A methionine sits on a helix of odorant binding protein 20, our target, and two side chains of our starting nanobody rest against it. What should the nanobody offer this oily patch and the acidic residues nearby? All structures and binding effects here are computed, not measured.

The target: MFSLLVLGFLCGVSALTEEQQQIMESLHAECISQTGATEDMIVNARNGDFSEDNKLKCYMKCVFEELGVLDDDGKVDIDGILAMLPDEYKDVATTVFNKCGTQAGTDVCDAIFQTHKCYYAANSEHYFLP

The starting nanobody: QVQLQESGGGLVQAGGSLRLSCAKSGRGALILAMGWFRQAPGKEREFVAAISRSDGSTNYADSVKGRFTILRDKGMNTAYLQMNSLEPEDTAVYYCAAERFVPYRGGLEPFWGQGTQVTVSS

Numbering is sequential along each chain, not by an antibody scheme. The methionine is target Met84, met by Phe101 and Pro103 of the binder's CDR3 loop. Each step mutates the baseline, the best design so far.

## Position 105

Is arginine 105 to asparagine, in CDR3, harmful or helpful? Helpful, the prediction says, and it enters the baseline. Neither side chain keeps steady contact with the target, so although the binder shifts, contacts do not explain the gain.

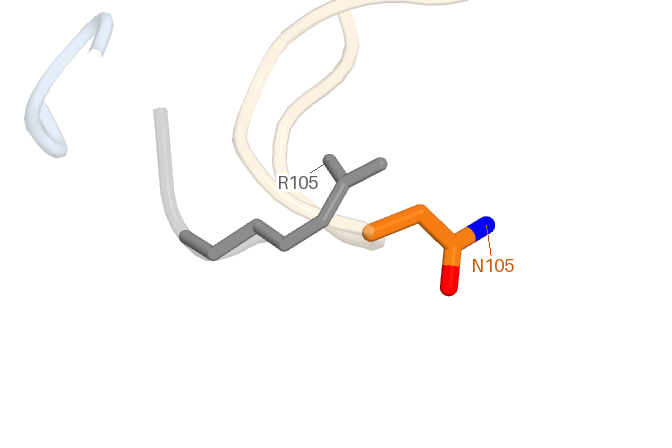
Arginine 105 to asparagine, with the old binder laid onto the new pose: the old side chain is gray, the new one orange, and target residues, blue elsewhere, are too distant to draw. In every panel, a dashed line is a polar contact in that particular model; the discussion ignores those that don't recur across predictions.

## Position 29

If we can afford only improvements, does alanine 29 to arginine, in CDR1, qualify? It doesn't; predicted binding falls sharply, and alanine stays. Alanine grazes target Glu66, whereas arginine lies against target Gly68, and binder Leu30 gains a backbone hydrogen bond to Glu66. The binder shifts, but these contacts offer no clear reason for the loss.

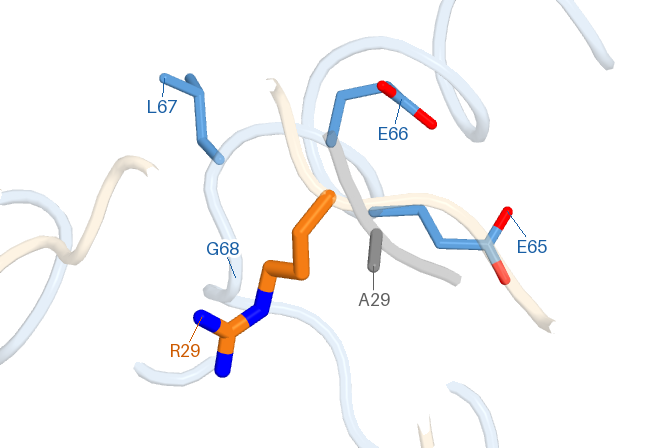
Alanine 29 to arginine, beside target Glu65, Glu66, Leu67 and Gly68.

## Position 28

What would you expect glycine 28 to tyrosine to do to binding? Weaken it greatly, by the computation, so we keep glycine. This CDR1 residue brushes target Glu65 and Glu66, and with tyrosine the binder cannot be placed reliably. Perhaps the loop needs glycine's small size or flexibility.

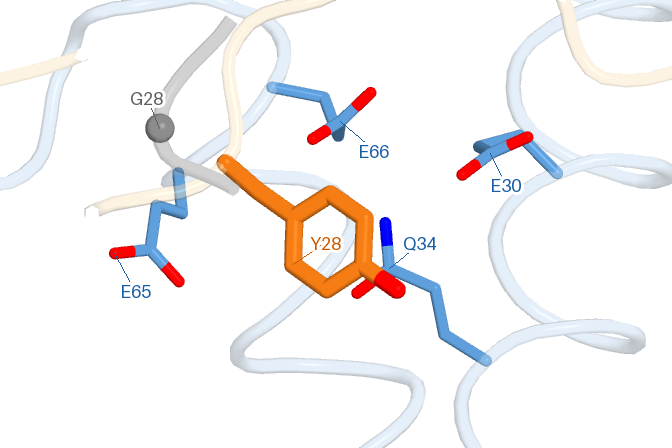
Glycine 28 to tyrosine, laid onto the earlier pose near target Glu30, Gln34, Glu65 and Glu66.

## Position 27

Up, down or flat: binding after arginine 27 to histidine, in CDR1? Flat, as modelled, and the baseline stands. Arginine skims target Glu65, while histidine skims Glu66 too. The binder moves and its Gly28 gains a backbone hydrogen bond to Glu66, with no evident net benefit.

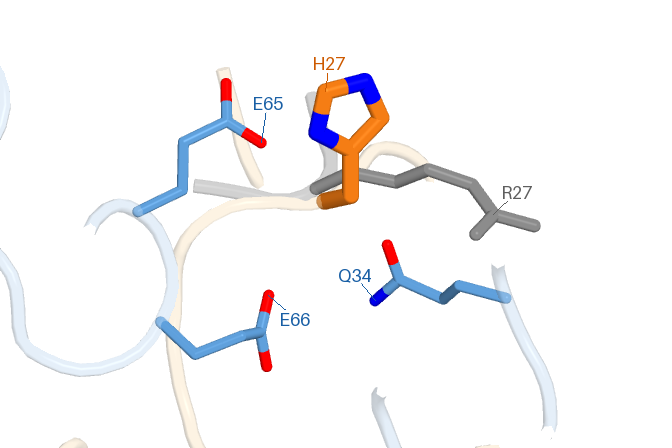
Arginine 27 to histidine, near target Gln34, Glu65 and Glu66.

## Position 30

Which way does affinity move with leucine 30 to aspartate, in CDR1? Steeply downward, in the prediction, so leucine stays. It nestles against target Ile23, Ser26, Leu27 and Glu66, and its backbone hydrogen-bonds to that of Glu66. Aspartate yields no dependable complex, plausibly because a short, charged side chain cannot replace that largely nonpolar packing.

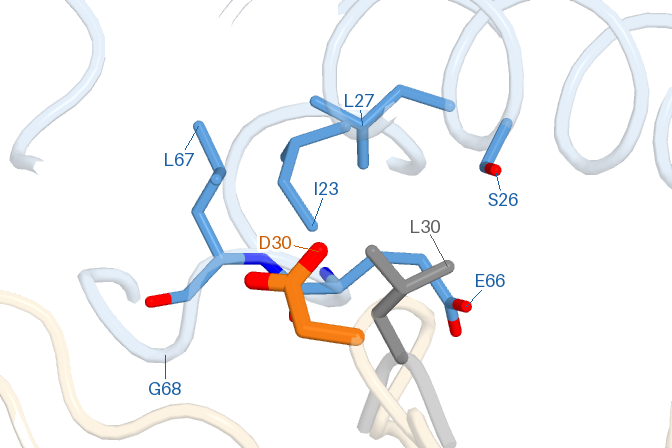
Leucine 30 to aspartate, laid onto the earlier pose among target Ile23, Ser26, Leu27 and Glu66.

## Position 30 again

Would leucine 30 to isoleucine compromise the binder's hold? Yes, the modelled hold suffers badly, and we keep leucine. Where leucine fits against target Ile23 and Leu27, its isomer gives no trustworthy arrangement. Isoleucine branches closer to the backbone, which suggests that shape matters as well as oiliness.

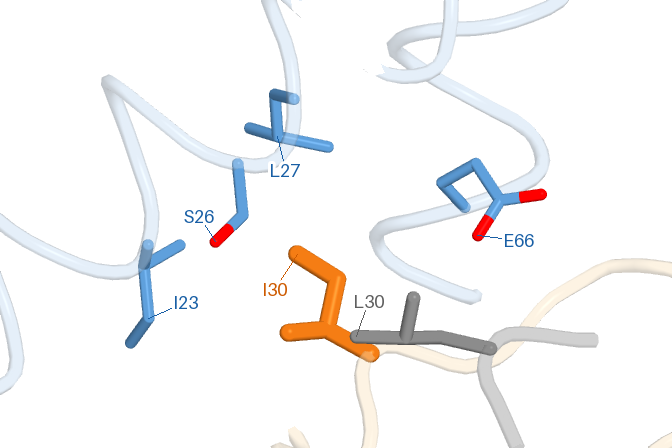
Leucine 30 to isoleucine, with target Ile23, Ser26, Leu27 and Glu66.

## Positions 26, 54 and 107

Are glycine 26 to serine, serine 54 to tyrosine and glycine 107 to alanine, one in each CDR, together harmful or helpful? Very harmful, by prediction, and none is kept. The glycines have no lasting target contact, and serine only grazes target Gln22. The variant's placement is uncertain, and we cannot single out a culprit.

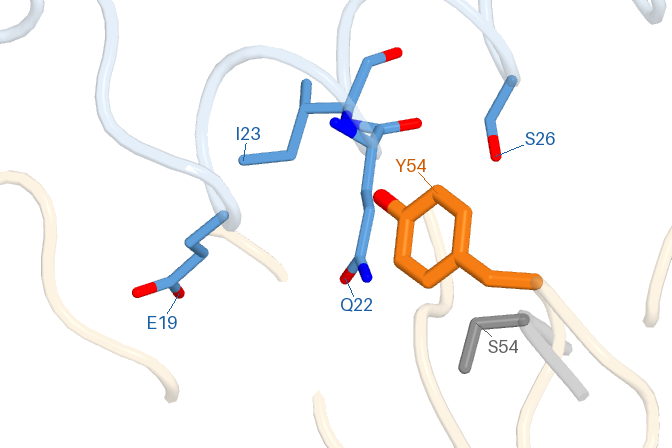
Serine 54 to tyrosine, near target Glu19, Gln22, Ile23 and Ser26.

## Position 106

Does glycine 106 to tryptophan, in CDR3, qualify for a budget reserved for improvements? It does; predicted binding rises, and tryptophan joins the baseline. Glycine hardly reaches target Leu4. With the binder repositioned, tryptophan lies against target Leu16, Gln20, Ile23, Met24 and Met84, and hydrogen-bonds to the Met84 backbone. Its broad ring, which carries a hydrogen-bond donor, seems well suited to this mostly nonpolar patch.

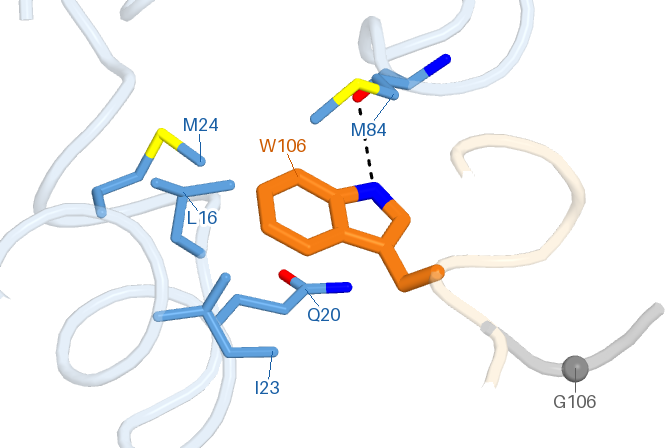
Glycine 106 to tryptophan, with the old binder laid onto the new pose, among target Leu16, Gln20, Ile23, Met24 and Met84.

## Position 103

What do you expect from proline 103 to leucine, in CDR3? Much weaker binding is predicted, so proline remains. Leucine keeps proline's contacts with target Val69, Gly80 and Met84, and adds Leu67. But binder Arg27 loses a salt bridge to target Asp72 and a hydrogen bond to the target's Leu70 backbone, while a backbone bond to target Glu66 passes from binder Ala29 to Gly28. Extra bulk or lost rigidity here may unsettle CDR1.

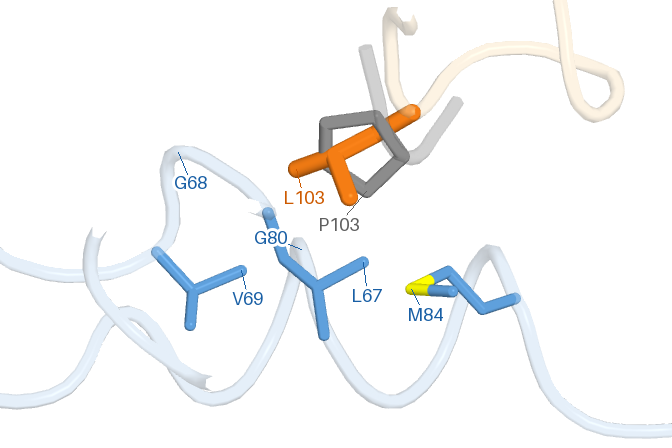
Proline 103 to leucine, against target Leu67, Val69, Gly80 and Met84.

## Position 29 again

On the present baseline, is binding up, down or flat after alanine 29 to arginine? Flat, as computed, so alanine stays. Its backbone hydrogen bond to target Glu66 gives way to arginine's contact with target Gly68. Binder Leu30 gains a backbone bond to Glu66 and contact with target Glu30, while binder Arg27 loses its bond to target Leu70. These trades may cancel. Notice that the same mutation was costly on an earlier baseline.

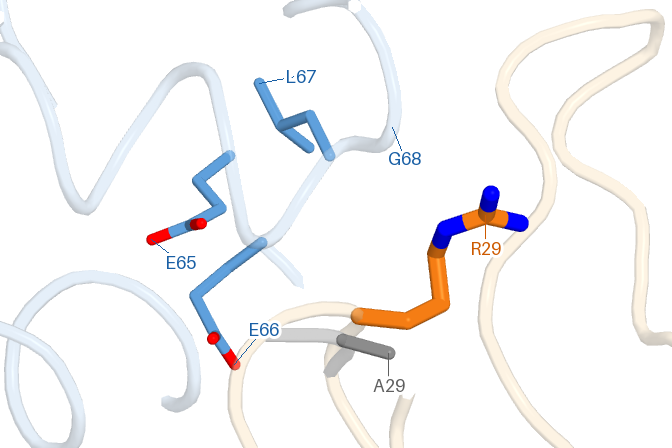
Alanine 29 to arginine, alongside target Glu65, Glu66, Leu67 and Gly68.

## Position 54

Where does affinity go with serine 54 to asparagine, in CDR2? Nowhere much, in the model, and the baseline holds. Serine has no steady partner, and asparagine only brushes target Gln22 and Ser26. Binder Tyr104 loses its hydrogen bond to target Asp77, which suggests that bond is dispensable.

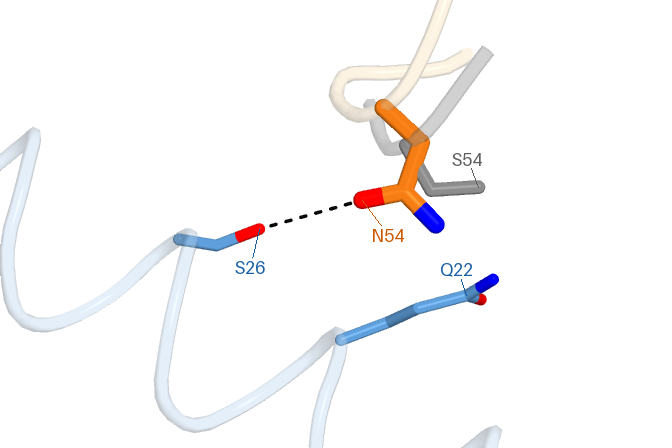
Serine 54 to asparagine, near target Gln22 and Ser26.

## Position 101

Would phenylalanine 101 to tryptophan, in CDR3, loosen the binder's grip? Yes, severely, the prediction says, so phenylalanine stays. Both rings touch target Ile23, Leu67 and Met84. But the binder shifts: its Trp106 leaves target Leu16 and Met24, and its Ala29 loses the backbone bond to target Glu66. The larger ring probably displaces its neighbours.

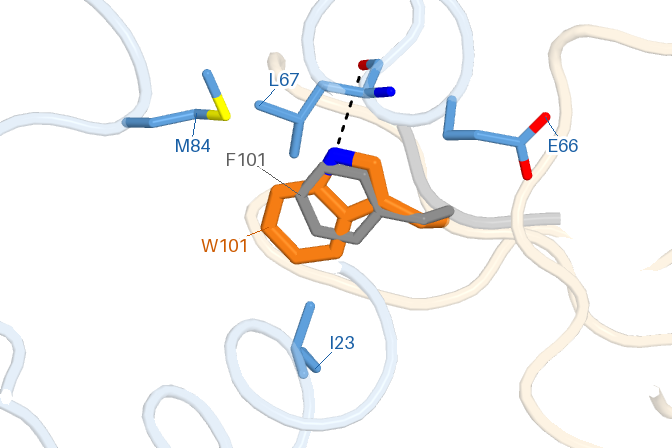
Phenylalanine 101 to tryptophan, with target Ile23, Glu66, Leu67 and Met84.

## Position 106 again

Does tryptophan 106 to serine harm or help? It does great harm to predicted binding, and we keep tryptophan. The binder moves, and serine holds neither the ring's broad packing nor its hydrogen bond to target Met84. It is presumably too small to span the patch.

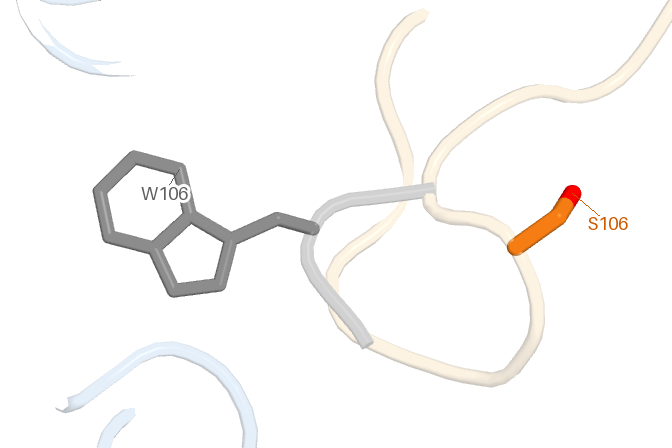
Tryptophan 106 to serine, with the old binder laid onto the new pose and no target residue near enough to draw.

## Positions 103, 104 and 106

If we pay only for gains, do proline 103 to alanine, tyrosine 104 to phenylalanine and tryptophan 106 to glycine together qualify? They don't; computed binding drops steeply, and the baseline stands. Proline and tryptophan both meet target Met84, while tyrosine rests on target Asp79, Gly80 and Ala83 and hydrogen-bonds to Asp77 and the Gly80 backbone. Trimming all three leaves no reliable complex. Losing tryptophan might suffice, but the effects are not separated.

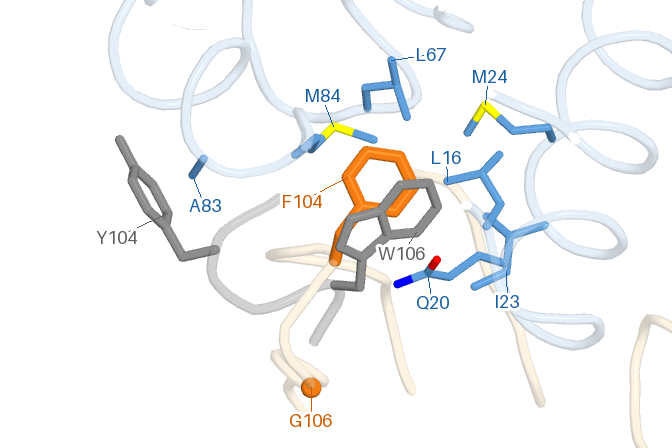
Tyrosine 104 to phenylalanine and tryptophan 106 to glycine, laid onto the earlier pose near target Leu16, Ile23, Met24, Ala83 and Met84.

## Positions 30, 101 and 104

What would you expect of leucine 30 to arginine, phenylalanine 101 to tyrosine and tyrosine 104 to lysine together? Far weaker binding, as modelled, so none is adopted. The originals cover target residues including Leu27, Leu67 and Ala83, respectively, and the variant finds no convincing placement. Charges and a hydroxyl may suit these nonpolar surfaces poorly, though we cannot apportion blame.

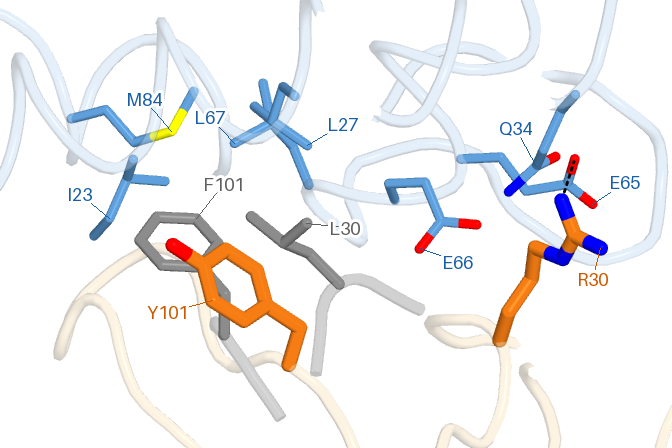
Phenylalanine 101 to tyrosine and leucine 30 to arginine, near target Ile23, Leu27, Glu66, Leu67 and Met84.

## Back to position 30

In which direction does leucine 30 to threonine move affinity? Far downward, by prediction, and leucine remains. Threonine hydrogen-bonds to the backbone of target Glu66 but lacks leucine's packing against it and target Leu27. The binder shifts, and its Arg53 gains a hydrogen bond to target Ser26, but its Arg27 and Trp106 let go of target Leu70 and Leu16, respectively. Polar bonds seem a poor substitute for leucine's fit.

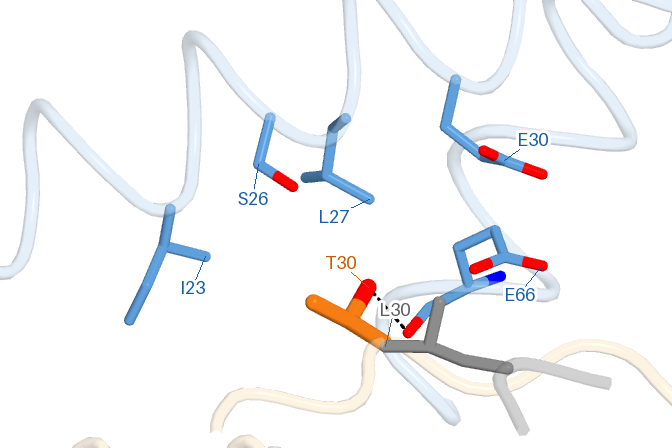
Leucine 30 to threonine, among target Ile23, Ser26, Leu27, Glu30 and Glu66.

## Positions 29, 32 and 54

Would alanine 29 to arginine, leucine 32 to methionine and serine 54 to histidine together compromise the hold? Unlikely; it is predicted to tighten, and all three enter the baseline. Arginine keeps alanine's backbone bond to target Glu66 and adds contact with Gly68. Methionine, in CDR1, keeps leucine's contact with target Ile23 and also reaches Ser26. Histidine rests on target Gln22, where serine had no steady partner, and binder Leu30 gains a backbone bond to target Glu66. Wider coverage may explain the gain, but no single mutation can claim it.

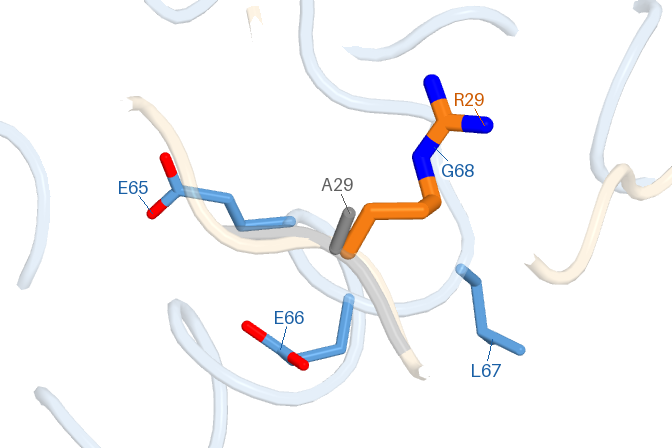
Alanine 29 to arginine, next to target Glu65, Glu66, Leu67 and Gly68.

## Positions 27, 53 and 103

Up, down or flat after arginine 27 to glycine, arginine 53 to glutamine and proline 103 to isoleucine? Predicted binding is far down, and the baseline stands. Glycine forfeits salt bridges to target Glu65 and Asp72, plus hydrogen bonds to the target backbone at Leu70 and Asp71. Glutamine, in CDR2, trades a salt bridge with target Glu30 for faint contact there and at Ser26. Isoleucine keeps proline's partners, but binder Phe101 leaves target Met84 and binder Tyr104 leaves target Gly80. Lost charge pairing and disturbed packing could both contribute.

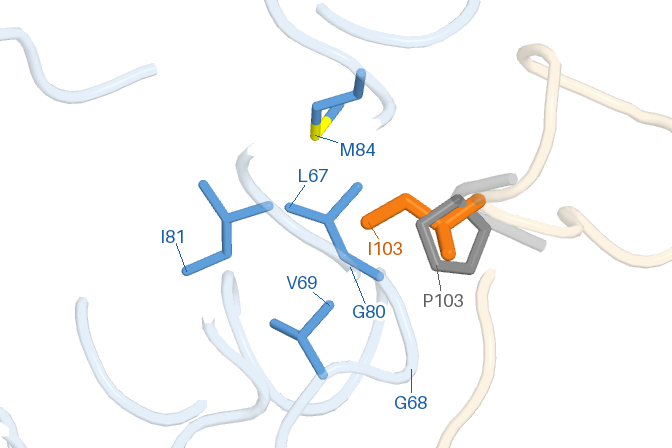
Proline 103 to isoleucine, with target Leu67, Val69, Gly80, Ile81 and Met84.

## What does this target want?

The best design is predicted to bind far better than the start. It carries alanine 29 to arginine, leucine 32 to methionine, serine 54 to histidine, arginine 105 to asparagine and glycine 106 to tryptophan.

Its sequence: QVQLQESGGGLVQAGGSLRLSCAKSGRGRLIMAMGWFRQAPGKEREFVAAISRHDGSTNYADSVKGRFTILRDKGMNTAYLQMNSLEPEDTAVYYCAAERFVPYNWGLEPFWGQGTQVTVSS

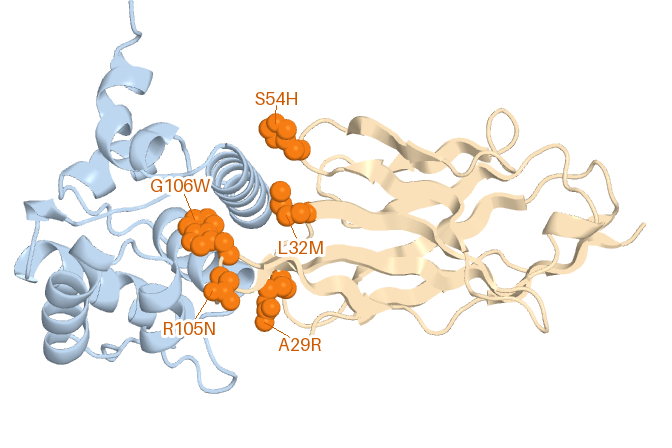
The whole final complex, with the target pale blue, the binder pale orange and side chains that differ from the start as orange spheres.

The predictions favor closely fitted rings around target Met84: tryptophan at binder position 106, phenylalanine at 101 and proline at 103. They also favor leucine at binder position 30, against target Leu27 and Glu66, and asparagine over arginine at 105, for reasons the contacts leave open.

Around this core, binder Tyr104 covers target Gly80 and Ala83, and binder Arg27 and Arg53 pair with target acids. Their individual worth is less certain, and histidine did about as well at 27 on an earlier baseline. Binder Arg29, Met32 and His54 are favored as a set.

What should a binder avoid? The predictions disfavor tyrosine in place of glycine at 28, polar or differently branched side chains at 30, extra bulk at 101 or 103, and a small residue at 106.